The target is the hydrogenase maturation factor HypA from Helicobacter.

Target sequence: MHEYSVVQSFIELCGDYVRENDCQRVLEAKVKVGILSGIELGLFERALETFKVGSVLENAKIEYITQPLVLECRECGEVSETSKHLVQCPKCQSSEVKILDGEEMTLLHLEME

Starting minibinder sequence: QNVYPKDESLLALAGSSESYEKQYKTLKKIVRRIEERGEYGKTERYRKIYNDAKKRIKELEEILNQ

Structure prediction before any mutation:
């Protein structure tokens, strides 16, 4: 499952920040999850519960923010948000769109000590 | 101390550094730590972690031919 690999990368990235800032651990983390990221959040959280043992995240509180799909239509110019997984302009139904957000999972914020 | 990381994708980082061997070694360490400290039977949380880790280890052994 790719969730295990993403969890490992999350922990490693946080470890880098903890080390670079001369801290010991993460207290809180905020993660943005795009609806088209392909991440099953339940699977991610379960994998994290295992992998966080002995890591900088062991006792961290994690906040997840769901990011809708943000599209820029190349036909009508409209910038829109949608919670649908269909990559089409909601206004004109064109599939000629640029995805501006909603495809990634990103670390937004860390509180460390 | 508060940090607002660079806008890098966790998915992209996983794709560039994924290693089944690394997962395996990490899970073995976690299991050993739980066993050595006697933590397996102390809470439902650690029992679940232990069982999930052991299950994933078996899956990885099959992938890695171990």
């Amino acid at each position: 499952m790719h969730e295990y690999s993403v969890v490992q990368s999350f922990i490693e990235l946080c470890g880098d920040y903890v080390r670079e800032n001369d801290c010991q651990r993460v207290l809180e983390a905020k993660v943005k999850v795009g609806i088209l990221s392909g991440i099953e959040l339940g699977l991610f959280e379960r994998a994290l519960e295992t992998f966080k043992v002995g890591s900088v995240l062991e006792n961290a509180k994690i906040e997840y923010i769901t990011q809708p799909l943000v599209l820029e239509c190349r036909e009508c110019g409209e910038v829109s948000e949608t919670s649908k997984h269909l990559v089409q302009c909601p206004k004109c139904q064109s599939s000629e769109v640029k995805i501006l957000d909603g495809e990634e999972m990103t670390l937004l914020h860390l509180e460390m000590e | 101390q508060n940090v607002y990381p660079k806008d890098e994708s966790l998915l992209a980082l996983a794709g560039s550094s994924e290693s089944y061997e690394k997962q395996y070694k990490t899970l073995k360490k976690i299991v050993r730590r739980i066993e050595e400290r006697g933590e397996y039977g102390k809470t439902e949380r650690y029992r679940k972690i232990y069982n999930d880790a052991k299950k994933r280890i078996k899956e990885l052994e099959e992938i890695l031919n171990q």

Nothing here rests on measured binding; every structure and every effect is a prediction.

We begin with I49F, in the binder's second helix, which is computed to be strongly unfavorable. In the starting design, our first parent, I49 rests against target residues E49, T50 and V53. With phenylalanine there, the binder cannot be placed reliably on the target. The ring may be too bulky for a space that accommodates isoleucine, so we keep I49.

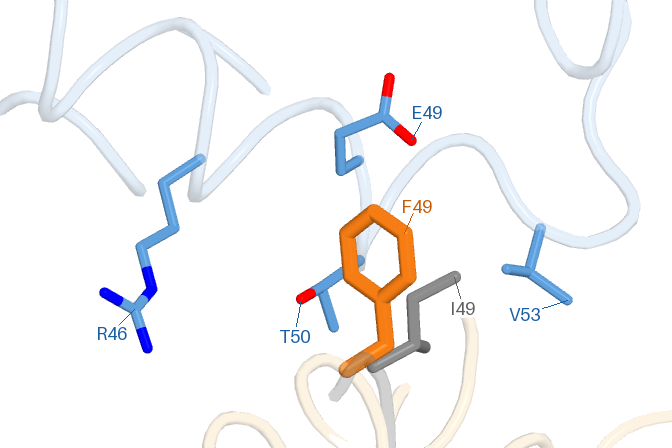
I49F is overlaid on the parent's pose, with the old side chain gray, the new one orange, and target residues R46, E49, T50 and V53 blue. Only one of the repeated predictions is pictured each time, with dashes for its possible hydrogen bonds; a bond that most other predictions lack is treated as absent in the text.

Next comes E8G, in the loop after the binder's opening strand, and it is computed to be favorable. The glutamate only grazes target M105, T106 and L107, whereas glycine forms a main-chain hydrogen bond with the backbone of L107. Its flexibility plausibly lets the loop settle against this target strand, although binder P5, L11 and A14 give up some packing. This design becomes the parent.

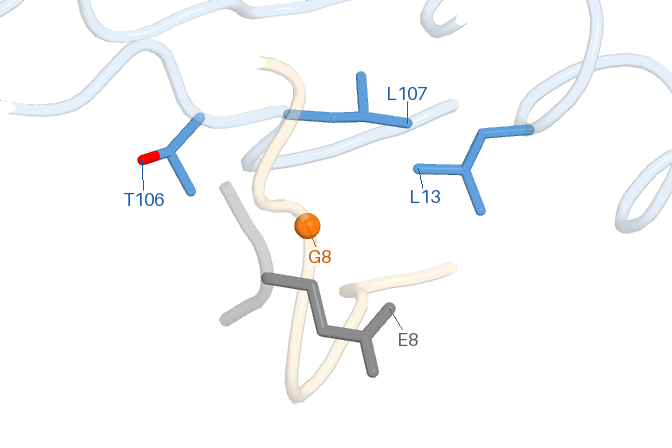
E8G is shown beside target L13, T106 and L107.

In the binder's first helix, K29R+I30T is computed to be favorable. K29 has no lasting partner, but R29 hydrogen bonds to the backbone of target F51 and V53 and lies against G54 and S55. I30 touches target F51 and V53; T30 touches T50 and V53 and hydrogen bonds to the T50 backbone. Binder R37 also gains a salt bridge to target E58. The added polar contacts may explain the gain, but we cannot credit either substitution alone. Both are carried forward.

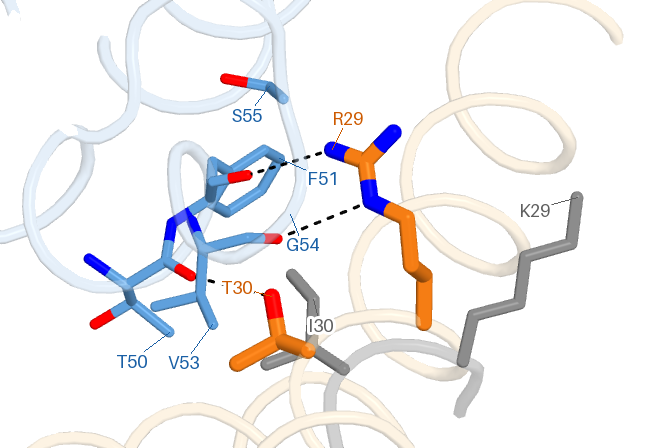
K29R+I30T appears with target T50, F51, V53, G54 and S55.

Back in the binder's loop, L11D is computed to be neutral. Leucine nestles among target V6, S37, I39, E104 and M105, while aspartate merely brushes V6. That largely hydrophobic packing apparently contributes less than its extent would suggest. The parent stays as it is.

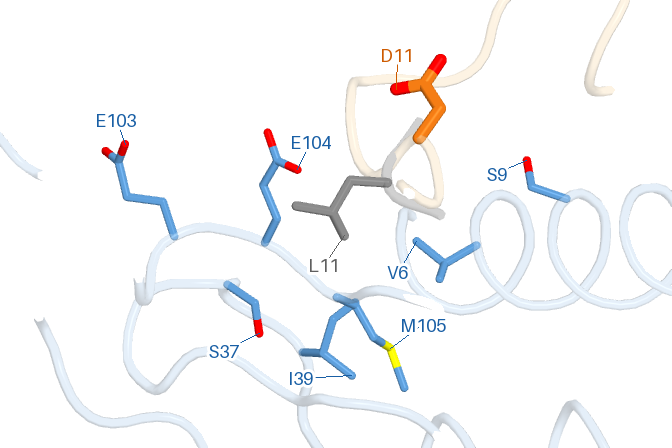
L11D is seen among target V6, S37, I39, E104 and M105.

For S9I, in the same loop, the computed effect is strongly unfavorable. The binder's serine hydrogen bonds to target E104, and the isoleucine design has no dependable binding arrangement. Isoleucine lacks the hydroxyl and adds branched bulk, either of which could unsettle the loop. We keep the serine.

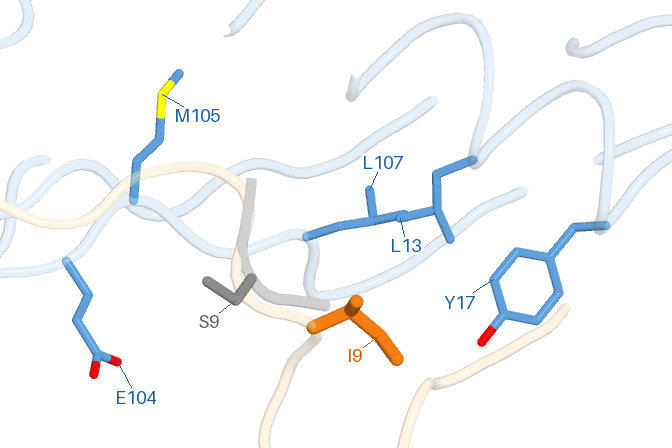
S9I is shown with target L13, Y17, E104, M105 and L107.

One position along, L10K is computed to be highly unfavorable. L10 lies against target F10, M105 and L107, and its backbone pairs with that of M105. With lysine, no trustworthy complex emerges. A likely reason is the cost of putting a charge among hydrophobic side chains, and the leucine remains.

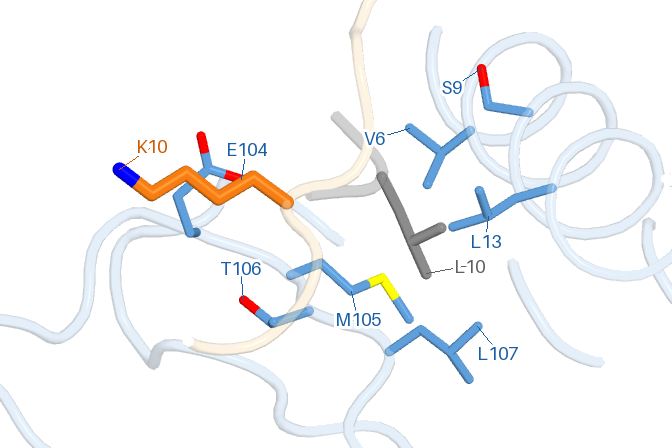
L10K is overlaid on the parent's pose, near target V6, L13, M105 and L107.

Returning to the first helix, we have T30R, computed to be strongly unfavorable. Arginine still touches target V53 but loses threonine's packing and hydrogen bond with T50. The neighbors suffer too: binder T26 loses its hydrogen bond to target Q8, and binder R29 its bonds to the target backbone. A long side chain here probably keeps the helix from seating closely, so T30 stays.

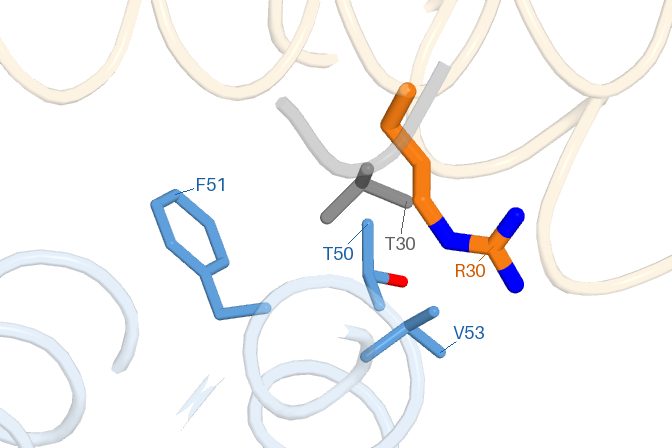
T30R is drawn with target T50, F51 and V53.

A turn further along that helix, R33V is computed to be favorable. Both side chains touch target V53, so the local contacts do not explain the gain. Valine may be a better hydrophobic match, and binder K48 also loses contact with the like-charged target R46, but neither is an established cause. V33 joins the parent.

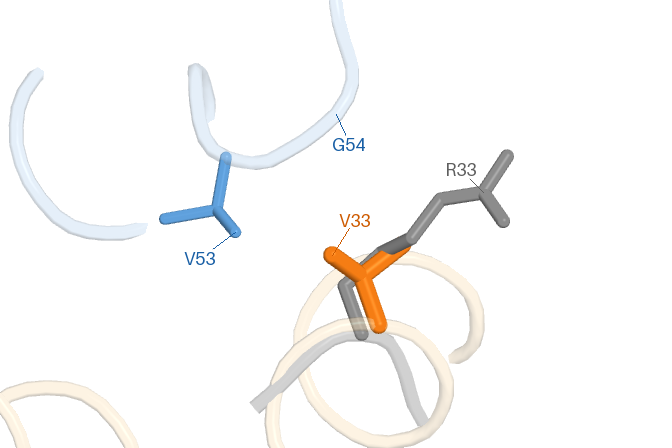
R33V sits beside target V53 and G54.

The design N2M+T26W alters both the strand and the first helix, and is computed to be very unfavorable. M2 lies against target H109 and E111 but lacks asparagine's hydrogen bond to H109. W26 keeps contact with target F51 and reaches I11, but lacks threonine's hydrogen bond to Q8. Binder Q23 also loses its hold on target S5 and Q8. Exchanging hydrogen bonds for hydrophobic bulk seems a poor trade, though we cannot separate the substitutions. Neither is kept.

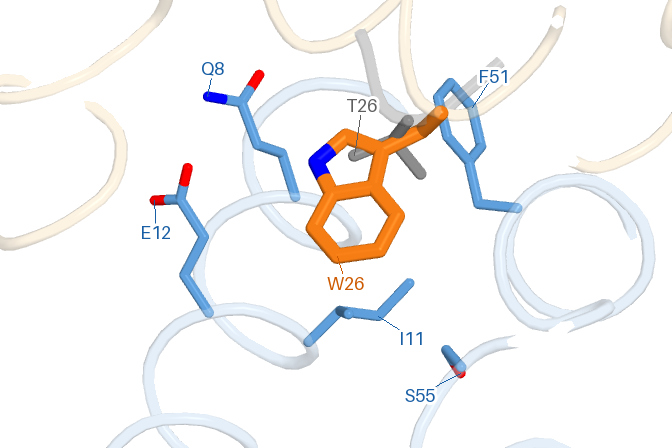
T26W is shown with target Q8, I11, E12, F51 and S55.

With L11N in the loop, the computed outcome is essentially unchanged. Leucine's contacts with target V6, I39, E104 and M105 shrink to a faint touch on the last two. As with aspartate, the loss appears to cost little, and the parent stands.

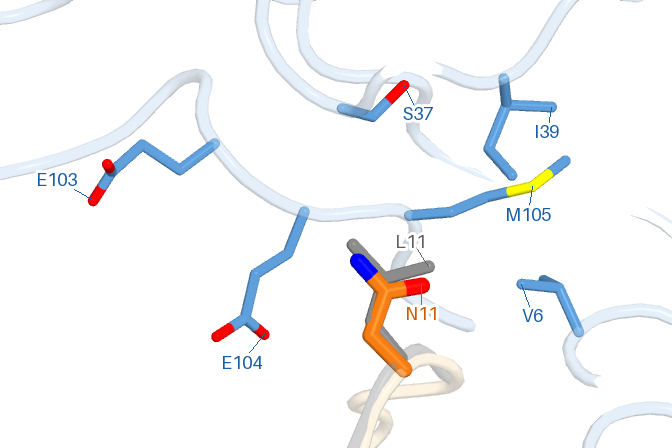
L11N appears among target V6, I39, E104 and M105.

At the same position, L11S is computed to be neutral. Serine gives up leucine's packing and only skims target S9 and E104, which suggests that side-chain bulk is dispensable here. We continue with leucine.

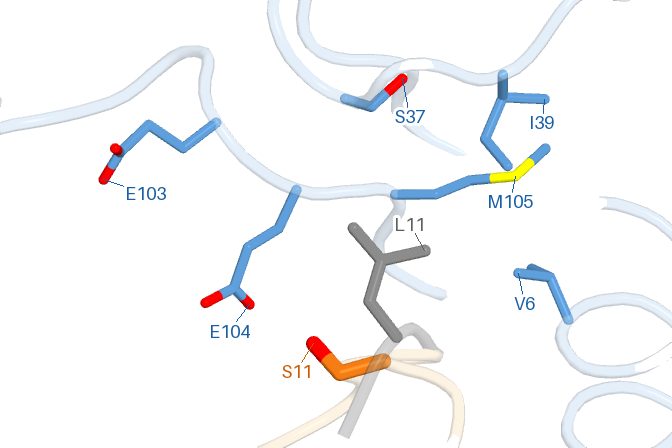
L11S is drawn near target V6, S37, I39 and E104.

Then comes L11R, computed to make no appreciable difference. Arginine replaces leucine's packing with a salt bridge to target E104. Since acidic, neutral and basic replacements all fare alike, this position seems tolerant, and a new salt bridge need not improve a design. The parent is unchanged.

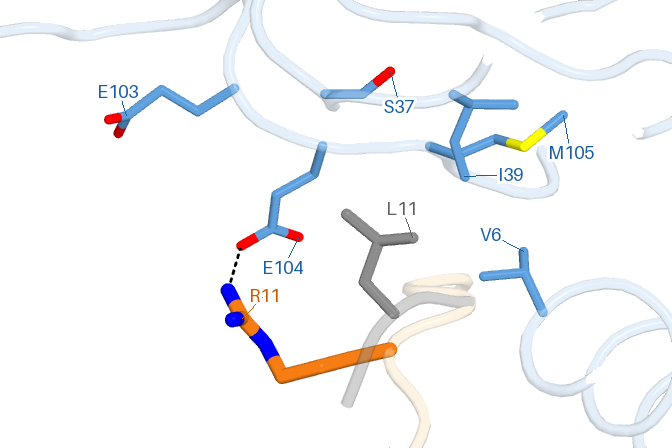
L11R is shown with target V6, I39, E103, E104 and M105.

In the first helix, R29N is computed to be neutral. The parent's arginine hydrogen bonds to the backbone of target V53 and leans on G54 and S55, while asparagine scarcely reaches V53 and G54. New packing may compensate, as binder V33 meets target G54, and binder I34 and I49 meet target V53. The arginine therefore looks replaceable in this parent, though it stays.

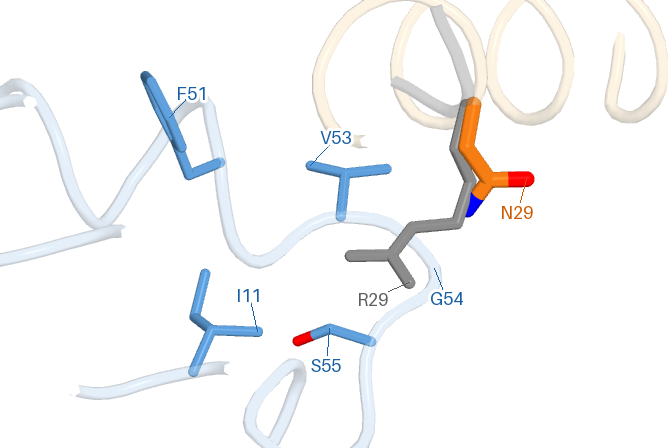
R29N is seen with target F51, V53, G54 and S55.

Q23Y+D52Q places a substitution in each helix, and its computed effect is strongly unfavorable. Q23 fits against target Y4, Q8 and F51 and hydrogen bonds to S5; tyrosine keeps Y4 but otherwise engages target M1, including a hydrogen bond to its backbone. Meanwhile, D52 forms a salt bridge with target R46, whereas uncharged Q52 finds no stable partner. Binder K22, R29 and R56 lose packing as well. Either substitution could be responsible, and both are dropped.

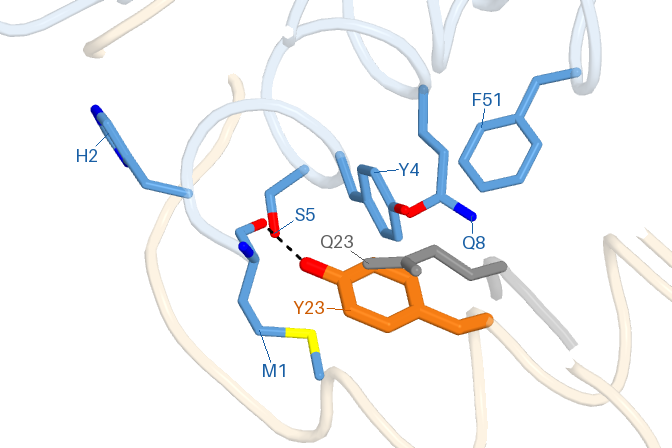
Q23Y is shown with the parent overlaid on the new pose, near target M1, Y4, S5, Q8 and F51.

Now take R37Y, in the first helix, which is computed to be highly unfavorable. Arginine forms a salt bridge with target E58, while tyrosine makes no persistent target contact. Little else changes, so the charge pair is probably important. We retain R37.

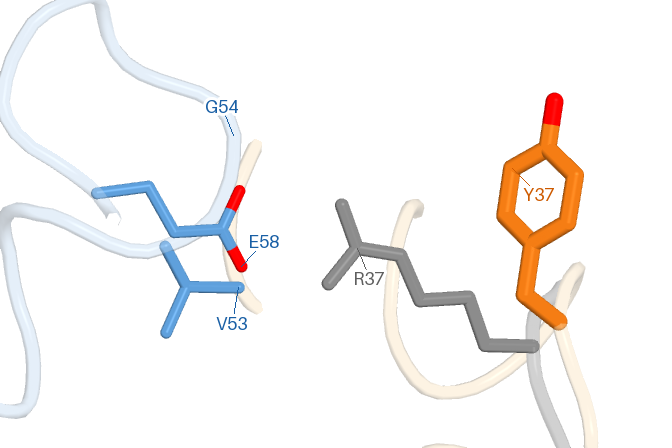
R37Y appears beside target V53, G54 and E58.

P5W, early in the binder's loop, is computed to be unfavorable. Proline tucks against target Y17 and L107, but tryptophan, for all its size, only grazes Y17, L107, L108 and H109. The backbone hydrogen bond between binder G8 and target L107 also disappears. Proline may hold the loop in a shape that permits that bond, and it stays.

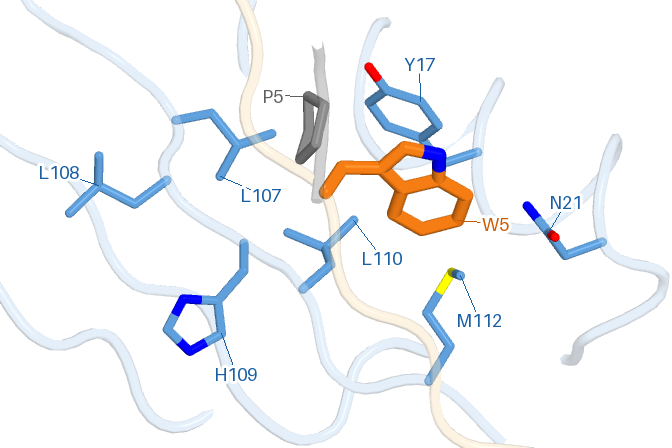
P5W is drawn with target Y17, L107, L108 and H109.

For Y20H+K22Y, both in the first helix, the computed result is strongly unfavorable. Neither side chain at binder position 20 engages the target steadily. Y22 touches target Q8 and E12 as lysine does, but cannot form its salt bridge with E12. Binder Q23 also loses contact with target Q8, and binder R29 its hydrogen bond to target V53. The missing charge is a plausible cause, although H20 might disturb the binder's own fold. Neither substitution is adopted.

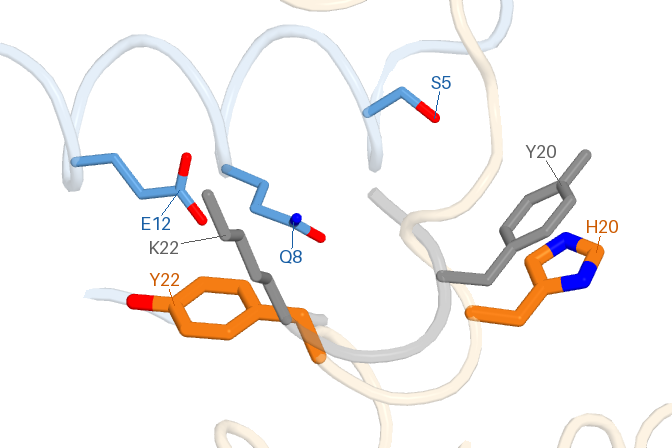
Y20H+K22Y is shown with target S5, Q8 and E12.

The best design overall is thus E8G+K29R+I30T+R33V. It is computed to be far more favorable than the start, and its interface is predicted with confidence.

Final sequence: QNVYPKDGSLLALAGSSESYEKQYKTLKRTVRVIEERGEYGKTERYRKIYNDAKKRIKELEEILNQ

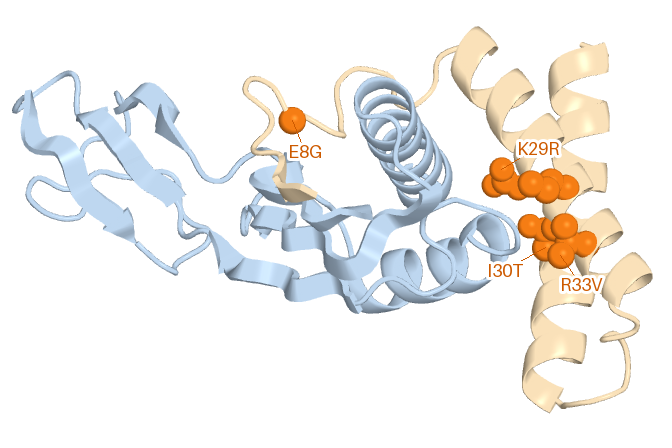
The whole final complex shows the target in pale blue and the binder in pale orange, with side chains that differ from the start as orange spheres.

So what does HypA want from a binder? The predictions favor a strand and loop that pair with the target's backbone: binder Q1, V3, G8 and L10 with target M112, L110, L107 and M105, respectively. Within that loop, they favor proline at position 5, glycine at 8, a small hydrogen-bonding side chain at 9 and a hydrophobic one at 10. Position 11 accepts every replacement tried.

Along the helices, the predictions favor compact side chains, binder T30, V33 and I49, against the target patch formed by T50 and V53. They also favor a positive charge at binder position 37, opposite target E58, while position 29 takes arginine or asparagine. With less certainty, because the substitutions come in pairs, they support keeping the hydrogen bonds of binder N2, Q23 and T26, and the salt bridges from binder K22 to target E12 and from binder D52 to target R46.

The predictions argue against a positive charge at binder position 10, branched bulk at 9 and a long side chain at 30. They also discourage adding aromatic bulk at the interface positions tried: every design that introduces phenylalanine, tyrosine or tryptophan is computed to be unfavorable.